Mutating a minibinder against a YbjN domain

A cysteine sits among leucines and valines on the strands of this target, a YbjN domain-containing protein from Actinomycetes, with acidic side chains scattered around it. All structures and effects on binding described here are estimates from modeling and have not been tested by experiment.

Target sequence: MATWADLKSYARSNYKISDEQQDLIKLVFETGNLRSQAVLLCHVTLADADEDWVQIESPFGELNSVNLVQALREVGNTLCGGVSVVGDMVTFRHAVPLLNLNINEFERPLALVTSTADRLEHLLTGADRY

Starting binder sequence: MTEEEKKALLDELATAANKLIAAVREKAGRSPEGVRAVRELQEVIKRAFLLELAPDFKNMSDADFNRFMAENTAIMRRIADEFGLDYDEVVSQ

Computed backbone of the complex, before any changes:
């Protein structure tokens, strides 16, 4: 995989896409208990030009209801990725470069973002499933 | 305003953002200014997608929704002005 077009083609063949735009793909993953997790793939470039990246991002709660200090502490225990705010949603976000990207270098971070966002949602949104 | 009407307006916002991205890329290429502007427009699209996923979207007040739309439209208009683009002409293409 070397370009955004290559990644889009891979995603069409391997994942459930709920929305596709020129620079953004929305994926849906089924998780246990009839739940699903949305993941956004965004084609971004660095401010200094000429590097193409994919940003992998998944929401895990609303800004007004999530304990942000707890979220930051939990994310501090993850291998990579960070907490971001997009509108009123809190997201777990990680980015990788597209140049010479091997499939495992995409799929491993994708799985990490997906599973981490799902775990943070469960832990932090106050759903009393325990 | 119905949930369906709000979703349609979010689709129009995302469509407008994509058209403006294309116009900025044509004008500015991969210059630092162009890359920054495209990033801001991509964030508009993300905000639209994530708003629809929010648990409270179905119960969002019209006032809150209209403020969301106005704030993001203002960002897009400012970017159009920055690059000397006629916003209404670009998004109507």
């Amino acid at each position: 995989m070397a370009t955004w077009a290559d990644l889009k083609s891979y995603a069409r063949s391997n994942y459930k896409i709920s929305d596709e735009q020129q620079d953004l793909i929305k994926l849906v993953f089924e998780t246990g208990n009839l739940r699903s997790q949305a993941v956004l793939l965004c084609h971004v470039t660095l401010a200094d030009a000429d590097e193409d990246w994919v940003q992998i991002e998944s929401p895990f709660g609303e800004l007004n209801s999530v304990n942000l200090v707890q979220a930051l502490r939990e994310v501090g225990n993850t291998l990579c990725g960070g907490v971001s705010v997009v509108g009123d949603m809190v997201t777990f976000r990680h980015a990788v470069p597209l140049l010479n990207l091997n499939i495992n270098e995409f799929e491993r971070p994708l799985a990490l973002v997906t599973s981490t966002a799902d775990r943070l949602e469960h832990l932090l949104t106050g759903a009393d499933r325990y | 305003m119905t949930e369906e009407e709000k979703k349609a307006l979010l689709d129009e916002l995302a469509t407008a953002a994509n058209k403006l991205i294309a116009a900025v890329r044509e004008k500015a290429g991969r210059s630092p200014e162009g890359v920054r502007a495209v990033r801001e427009l991509q964030e508009v699209i993300k905000r639209a997608f994530l708003l629809e996923l929010a648990p409270d979207f179905k119960n969002m007040s019209d006032a809150d929704f209209n403020r969301f739309m106005a704030e993001n439209t203002a960002i897009m208009r400012r970017i159009a002005d920055e690059f000397g683009l006629d916003y209404d002409e670009v998004v109507s293409q």

The 93-residue binder laid its second helix across these strands, with its first helix beside target Gln21 and Asp23. Each candidate was made from, and compared with, the baseline, meaning the best design up to that point.

The first candidate combined Gln42→Leu, Glu43→Asp and Asp56→Ser. Binder Gln42 had hydrogen-bonded to target Asp23 and the His43 backbone while resting against Cys42. Binder Glu43 had formed a salt bridge with target Arg93, and binder Asp56 had lain near the like charge of target Glu62. Predicted binding was far worse than the baseline's. No reliable pose emerged, so the cause was uncertain, although leucine cannot make glutamine's side-chain hydrogen bonds.

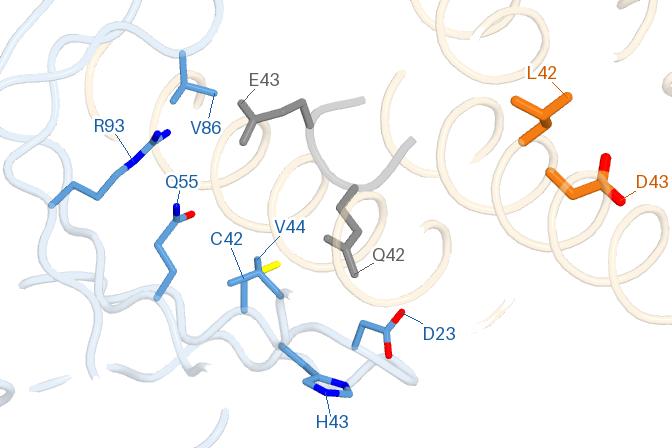
Gln42→Leu and Glu43→Asp laid onto the baseline pose near target Asp23, Cys42 and Arg93, with old side chains gray, new ones orange and target residues blue. The close-ups each come from a single predicted structure, whose polar contacts are dashed; the text counts only contacts that most of the models share.

The same positions, facing target Asp23, Arg93 and Glu62, next received Gln42→Glu, Glu43→Gln and Asp56→Leu. The computed change in binding was a decrease. Leu56 settled against target Glu62, but Gln43 only grazed target Val86, and Glu42 put a negative charge beside target Asp23. Trading a hydrogen bond for repulsion plausibly hurt, though no mutation was isolated.

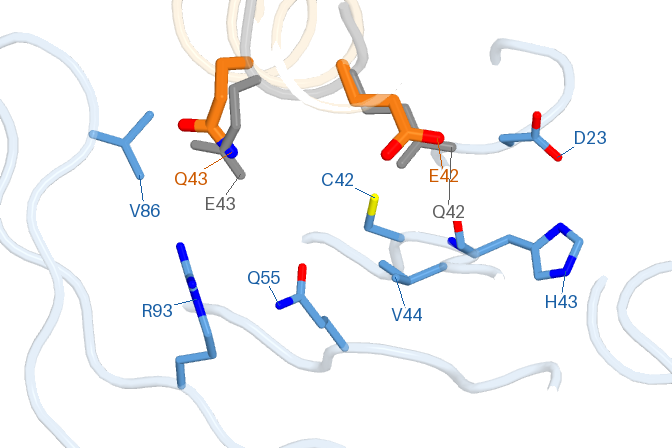
Gln42→Glu and Glu43→Gln near target Asp23, Cys42, Val86 and Arg93.

Glu43→Asp was then tried alone, shortening the side chain that had paired with target Arg93. It left the binder's modeled hold about as it was, and the baseline stood. Asp43 made no lasting contact, suggesting that the salt bridge contributed little and that this mutation alone did not explain the first candidate's result.

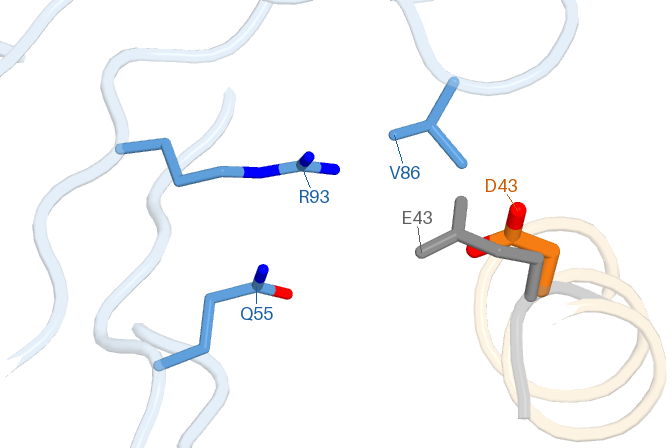
Glu43→Asp near target Gln55, Val86 and Arg93.

Arg39→Gln changed a second-helix residue that had only brushed target Thr45. Predicted affinity worsened. Gln39 lay against target Val44 and hydrogen-bonded to the Thr45 backbone, but binder Gln42 lost its bond to target Asp23. That loss, or the removal of a positive charge facing an acidic target, may have outweighed the gains.

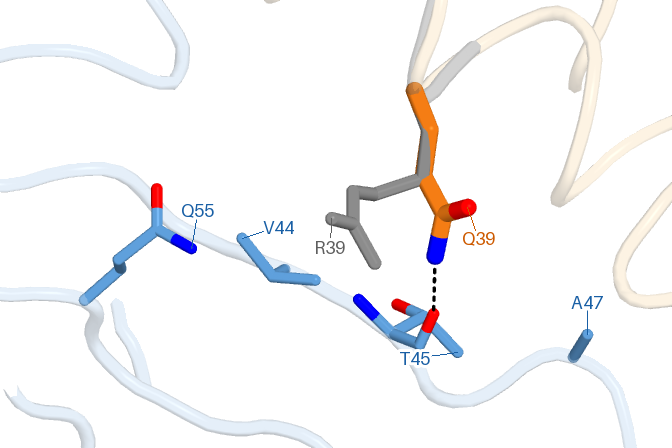
Arg39→Gln beside target Val44 and Thr45.

Another candidate joined Gln42→His, Glu43→Phe and Leu50→Glu. Besides the partners of target Asp23 and Arg93, this replaced a leucine nestled among target Leu40, Pro59, Val86 and Met89. Expected affinity was severely compromised, and the complex could not be modeled with confidence. A charge in that hydrophobic patch was one likely cause, but the other mutations may have contributed.

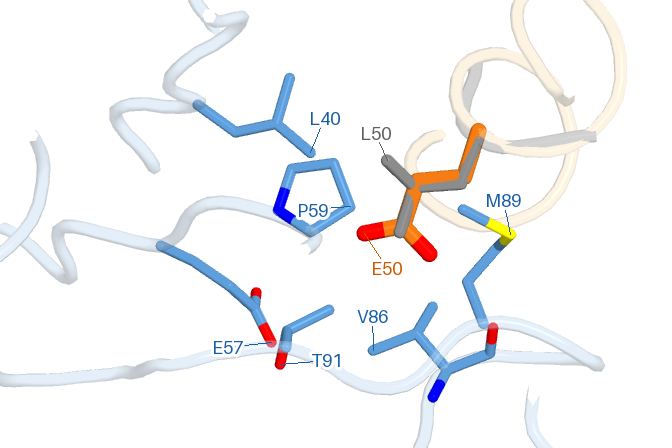
Leu50→Glu laid onto the baseline pose among target Leu40, Pro59, Val86 and Met89.

Val35→Gln altered a residue early in the second helix that had leaned on target Ala47. The candidate was predicted to bind worse than the baseline. Gln35 kept that contact, reached target Thr45 and hydrogen-bonded to the Ala47 backbone, so the contacts did not explain the decline.

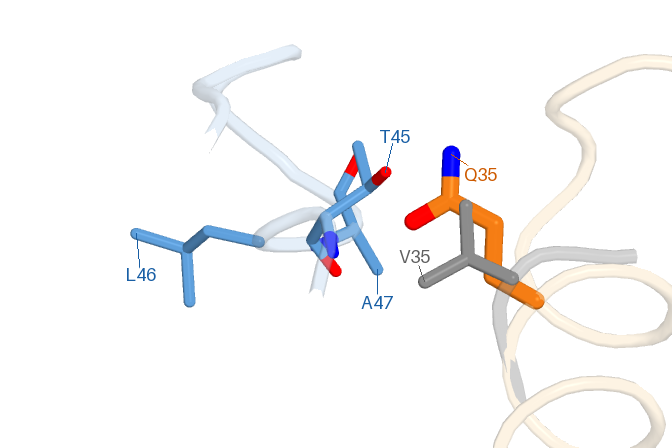
Val35→Gln beside target Thr45, Leu46 and Ala47.

Leu50→Ile placed an isomer of leucine against target Leu40, Pro59, Val86 and Met89. The models showed a decrease in binding. Ile50 touched the same residues, and binder Leu53 gained contact with target Ala38. Isoleucine branches closer to the backbone, which may have suited the helix or the shape of the patch less well.

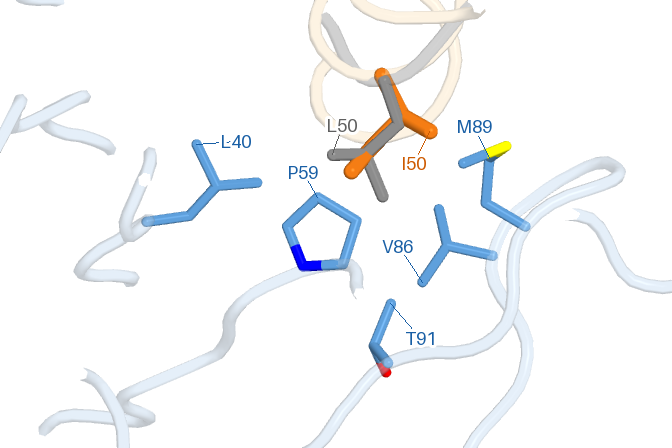
Leu50→Ile among target Leu40, Pro59, Val86 and Met89.

Phe49→Trp enlarged a second-helix ring that had rested on target Asp19, Gln21 and Leu24. The predicted hold became tighter, and this candidate became the baseline. Trp49 kept those partners and extended to target Glu20, Ile25, Lys26 and Leu40, while binder Asn18 and Gln42 also gained contacts. The broad indole ring probably covered more of the strand surface, where even charged residues offer nonpolar carbons to lie against.

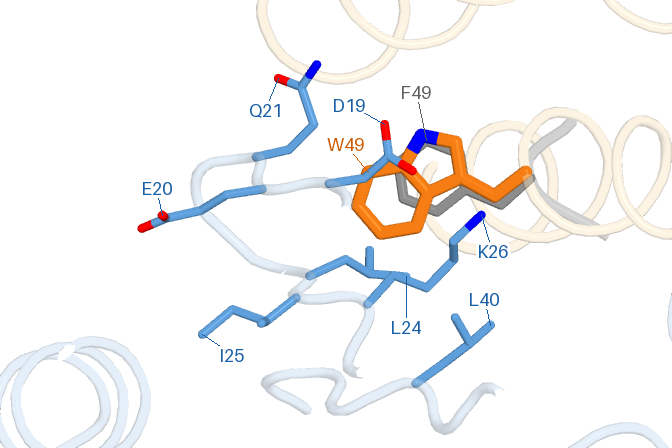
Phe49→Trp against target Asp19, Gln21, Leu24, Ile25, Lys26 and Leu40.

With Trp49 carried forward, Arg25→Glu, Arg39→Lys and Leu53→Val were introduced together. Binder Arg25, on the first helix, had formed a salt bridge with target Asp23. Arg39 in this baseline had hydrogen-bonded to the target's Thr45 backbone, and Leu53 had skimmed target Lys26, Ala38 and Pro59. Computed affinity fell. Glu25 bonded to target Gln22 but faced the like charge of Asp23, which also lost its bond to binder Gln42. Lys39 and Val53 made only glancing contacts. The charge reversal was a reasonable suspect, though it was not tested separately.

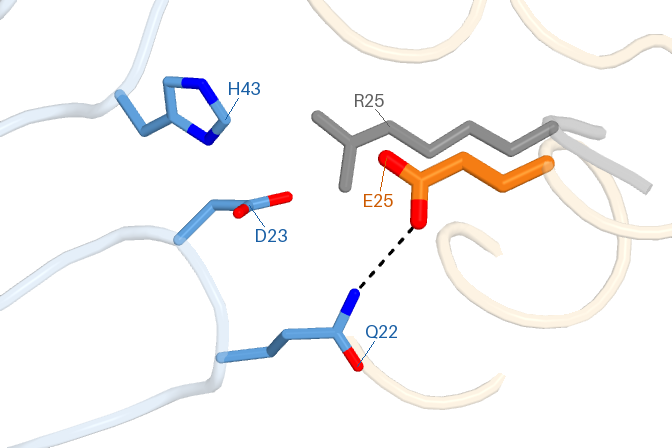
Arg25→Glu near target Gln22, Asp23 and His43.

Leu50→Glu then came by itself, at the position contacting target Leu40, Pro59, Val86 and Met89. Predicted affinity was heavily compromised. Glu50 remained among those residues and came close to the negative charge of target Glu57, while binder Gln42 and Glu43 lost their links to target Asp23 and Arg93. Shielding a carboxylate from water beside another acid is costly, which probably explained why this isolated mutation did more harm than isoleucine had.

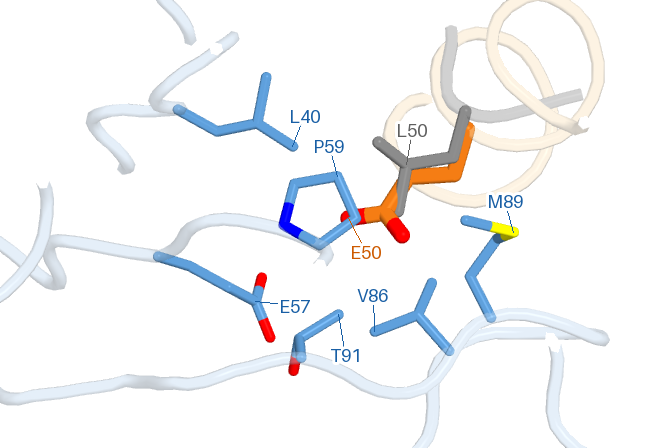
Leu50→Glu near target Leu40, Glu57, Pro59, Val86 and Met89.

The next candidate carried Asn18→Ser, Ala54→Met and Phe83→His. Binder Asn18, on the first helix, had touched target Gln21 and hydrogen-bonded to the Gln22 backbone. Ala54, in the loop after the second helix, had scarcely reached target Glu62 and Met89, and Phe83 on the third helix had made no steady contact. Modeled binding was better, and the baseline took on all three mutations. Ser18 hydrogen-bonded to target Gln21 and lay against it, Met54 spread over target Glu62, Asp88 and Met89, and His83 still had no stable partner. The compact polar serine and the longer reach of methionine could each have helped, but the credit could not be divided.

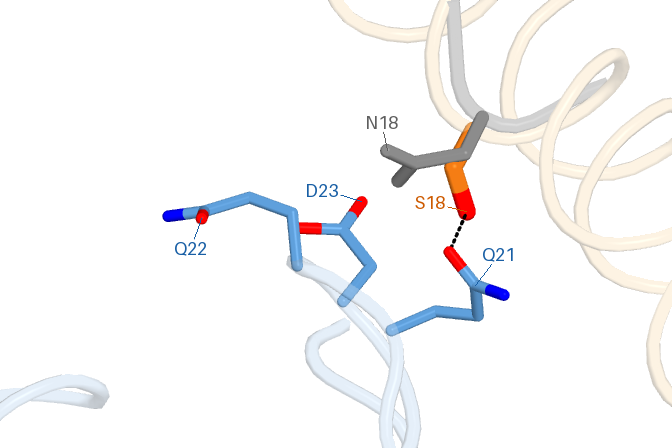
Asn18→Ser beside target Gln21, Gln22 and Asp23.

Lys46→Pro changed the middle of the second helix. Binder Lys46 had stretched over target Leu24, Leu40 and Cys42, hydrogen-bonded to Gln55 and formed a salt bridge with Glu57, despite the positive Arg93 nearby. The prediction was a large decrease in binding. Pro46 made only faint contacts and the pose shifted, separating binder Ser18 from target Gln21 and binder Arg25 from target Asp23. Proline lacks both lysine's charge and a backbone amide hydrogen, so it probably disturbed the helix as well as removing contacts.

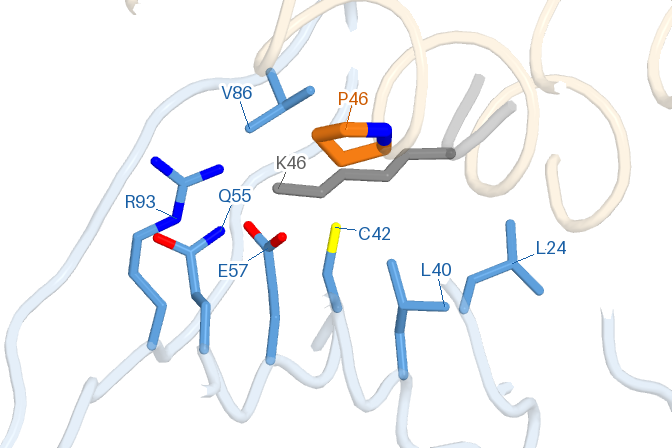
Lys46→Pro near target Leu40, Cys42, Gln55, Glu57 and Arg93.

Ser18→Leu replaced the serine that had touched and hydrogen-bonded to target Gln21. It left the modeled hold much looser. Leu18 hardly met target Gln21 and Gln22, and binder Thr15 lost its own bond to Gln21. Asparagine and serine had both made hydrogen bonds here, so this edge of the site appeared to favor a small polar side chain over a bulky nonpolar one.

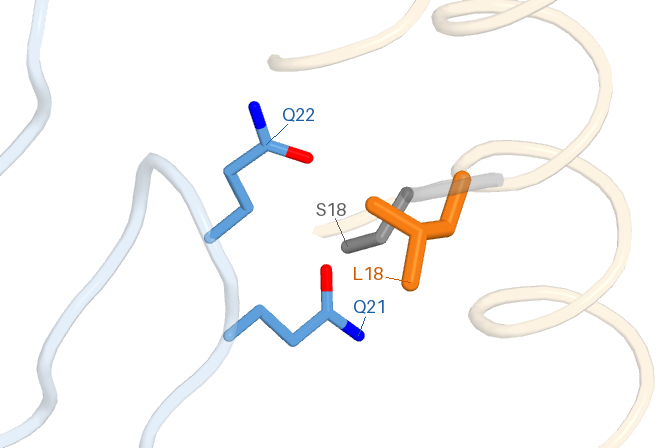
Ser18→Leu beside target Gln21 and Gln22.

Trp49→Ile exchanged the ring that had covered target Asp19, Glu20, Gln21, Leu24, Ile25 and Lys26 for an aliphatic side chain. Expected affinity worsened. Ile49 only grazed that surface, and binder Thr15 and Gln42 lost contacts with target Gln21 and Leu24, respectively. Taken with the phenylalanine comparison, this suggested that a wide, flat side chain mattered more than hydrophobicity alone.

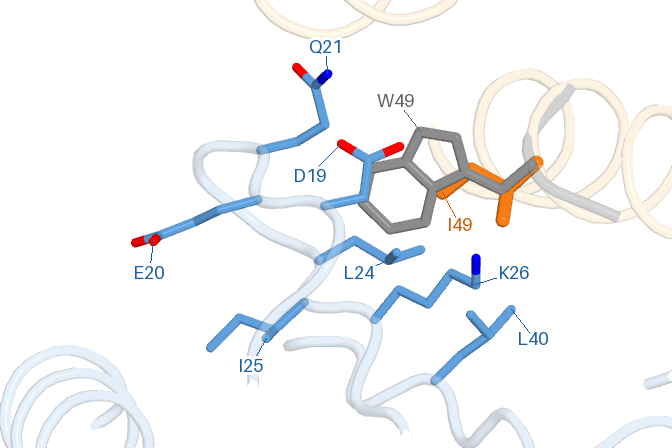
Trp49→Ile near target Asp19, Gln21, Leu24, Lys26 and Leu40.

Met1→Pro, Thr15→Asp and Val35→Gln formed another candidate. Binder Met1 had made no persistent contact, Thr15 had hydrogen-bonded to target Gln21, and Val35 had rested on target Ala47. Affinity was compromised in the prediction. Pro1 remained uninvolved, Asp15 kept the bond, and Gln35 bonded to target Thr45 and the Ala47 backbone. However, binder Arg30 lost its bond to the target's Glu51 backbone, and binder Pro32 left target Ala47. Gln35 may have contributed, given its earlier result alone.

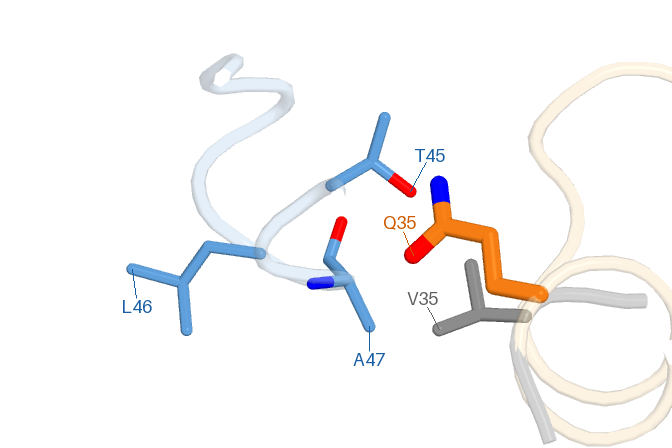
Val35→Gln, as part of a combined candidate, near target Thr45 and Ala47.

Lys46→Gln put a neutral, helix-compatible residue in place of the lysine that had engaged target Leu24, Leu40, Cys42, Gln55 and Glu57. Computed binding was worse than the baseline's. Gln46 still lay on the leucines but lost the Cys42 contact, the hydrogen bond and the salt bridge. Lysine's length and charge therefore seemed to matter, with proline's larger penalty probably reflecting added damage to the helix.

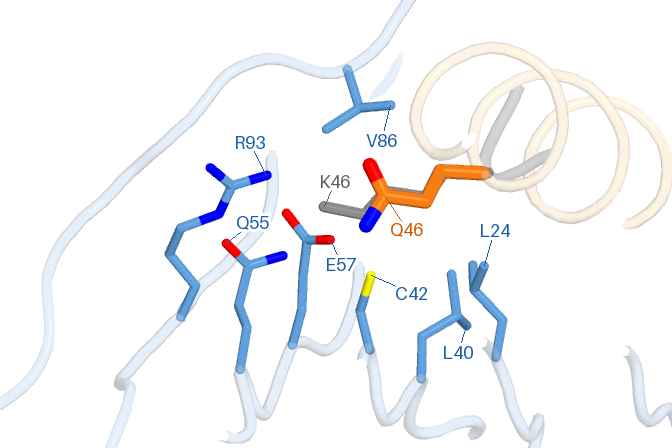
Lys46→Gln near target Leu24, Leu40, Cys42, Gln55 and Glu57.

The best design overall carried Phe49→Trp together with Asn18→Ser, Ala54→Met and Phe83→His. Its interface was modeled with confidence, and it was predicted to bind far better than the starting design.

Final binder sequence: MTEEEKKALLDELATAASKLIAAVREKAGRSPEGVRAVRELQEVIKRAWLLELMPDFKNMSDADFNRFMAENTAIMRRIADEHGLDYDEVVSQ

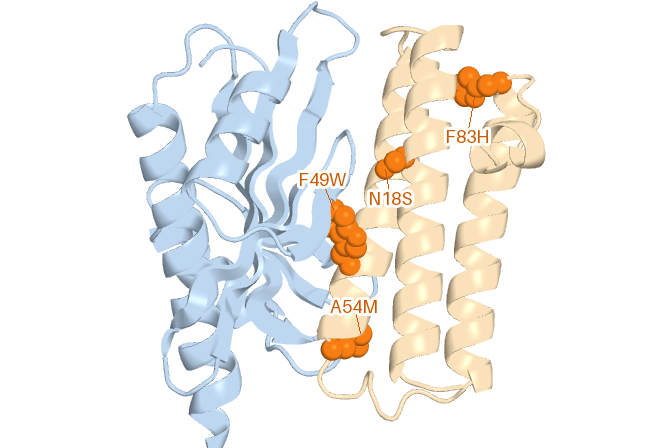
The whole final complex, with the target pale blue, the binder pale orange and the side chains that differ from the start as orange spheres.

For this target, the predictions favored an interface carried by the binder's second helix: a long, positive lysine at 46 reaching target Glu57, a broad tryptophan at 49 over the strands around target Leu24, and leucine at 50 in the patch of target Leu40, Pro59, Val86 and Met89. Around this core they favored a small polar residue at binder position 18 beside target Gln21, valine over glutamine at 35 and arginine over glutamine at 39. Binder Arg25 and Gln42, both facing target Asp23, and Met54 beside target Met89 were supported only by combined mutations, while the salt bridge from position 43 appeared dispensable.

The predictions argued against proline within the second helix, a charge or branching near the backbone at 50, a smaller side chain at 49, nonpolar bulk at 18 and, less certainly, acids facing target Asp23. Extra hydrogen bonds at the rim did not by themselves improve predicted binding.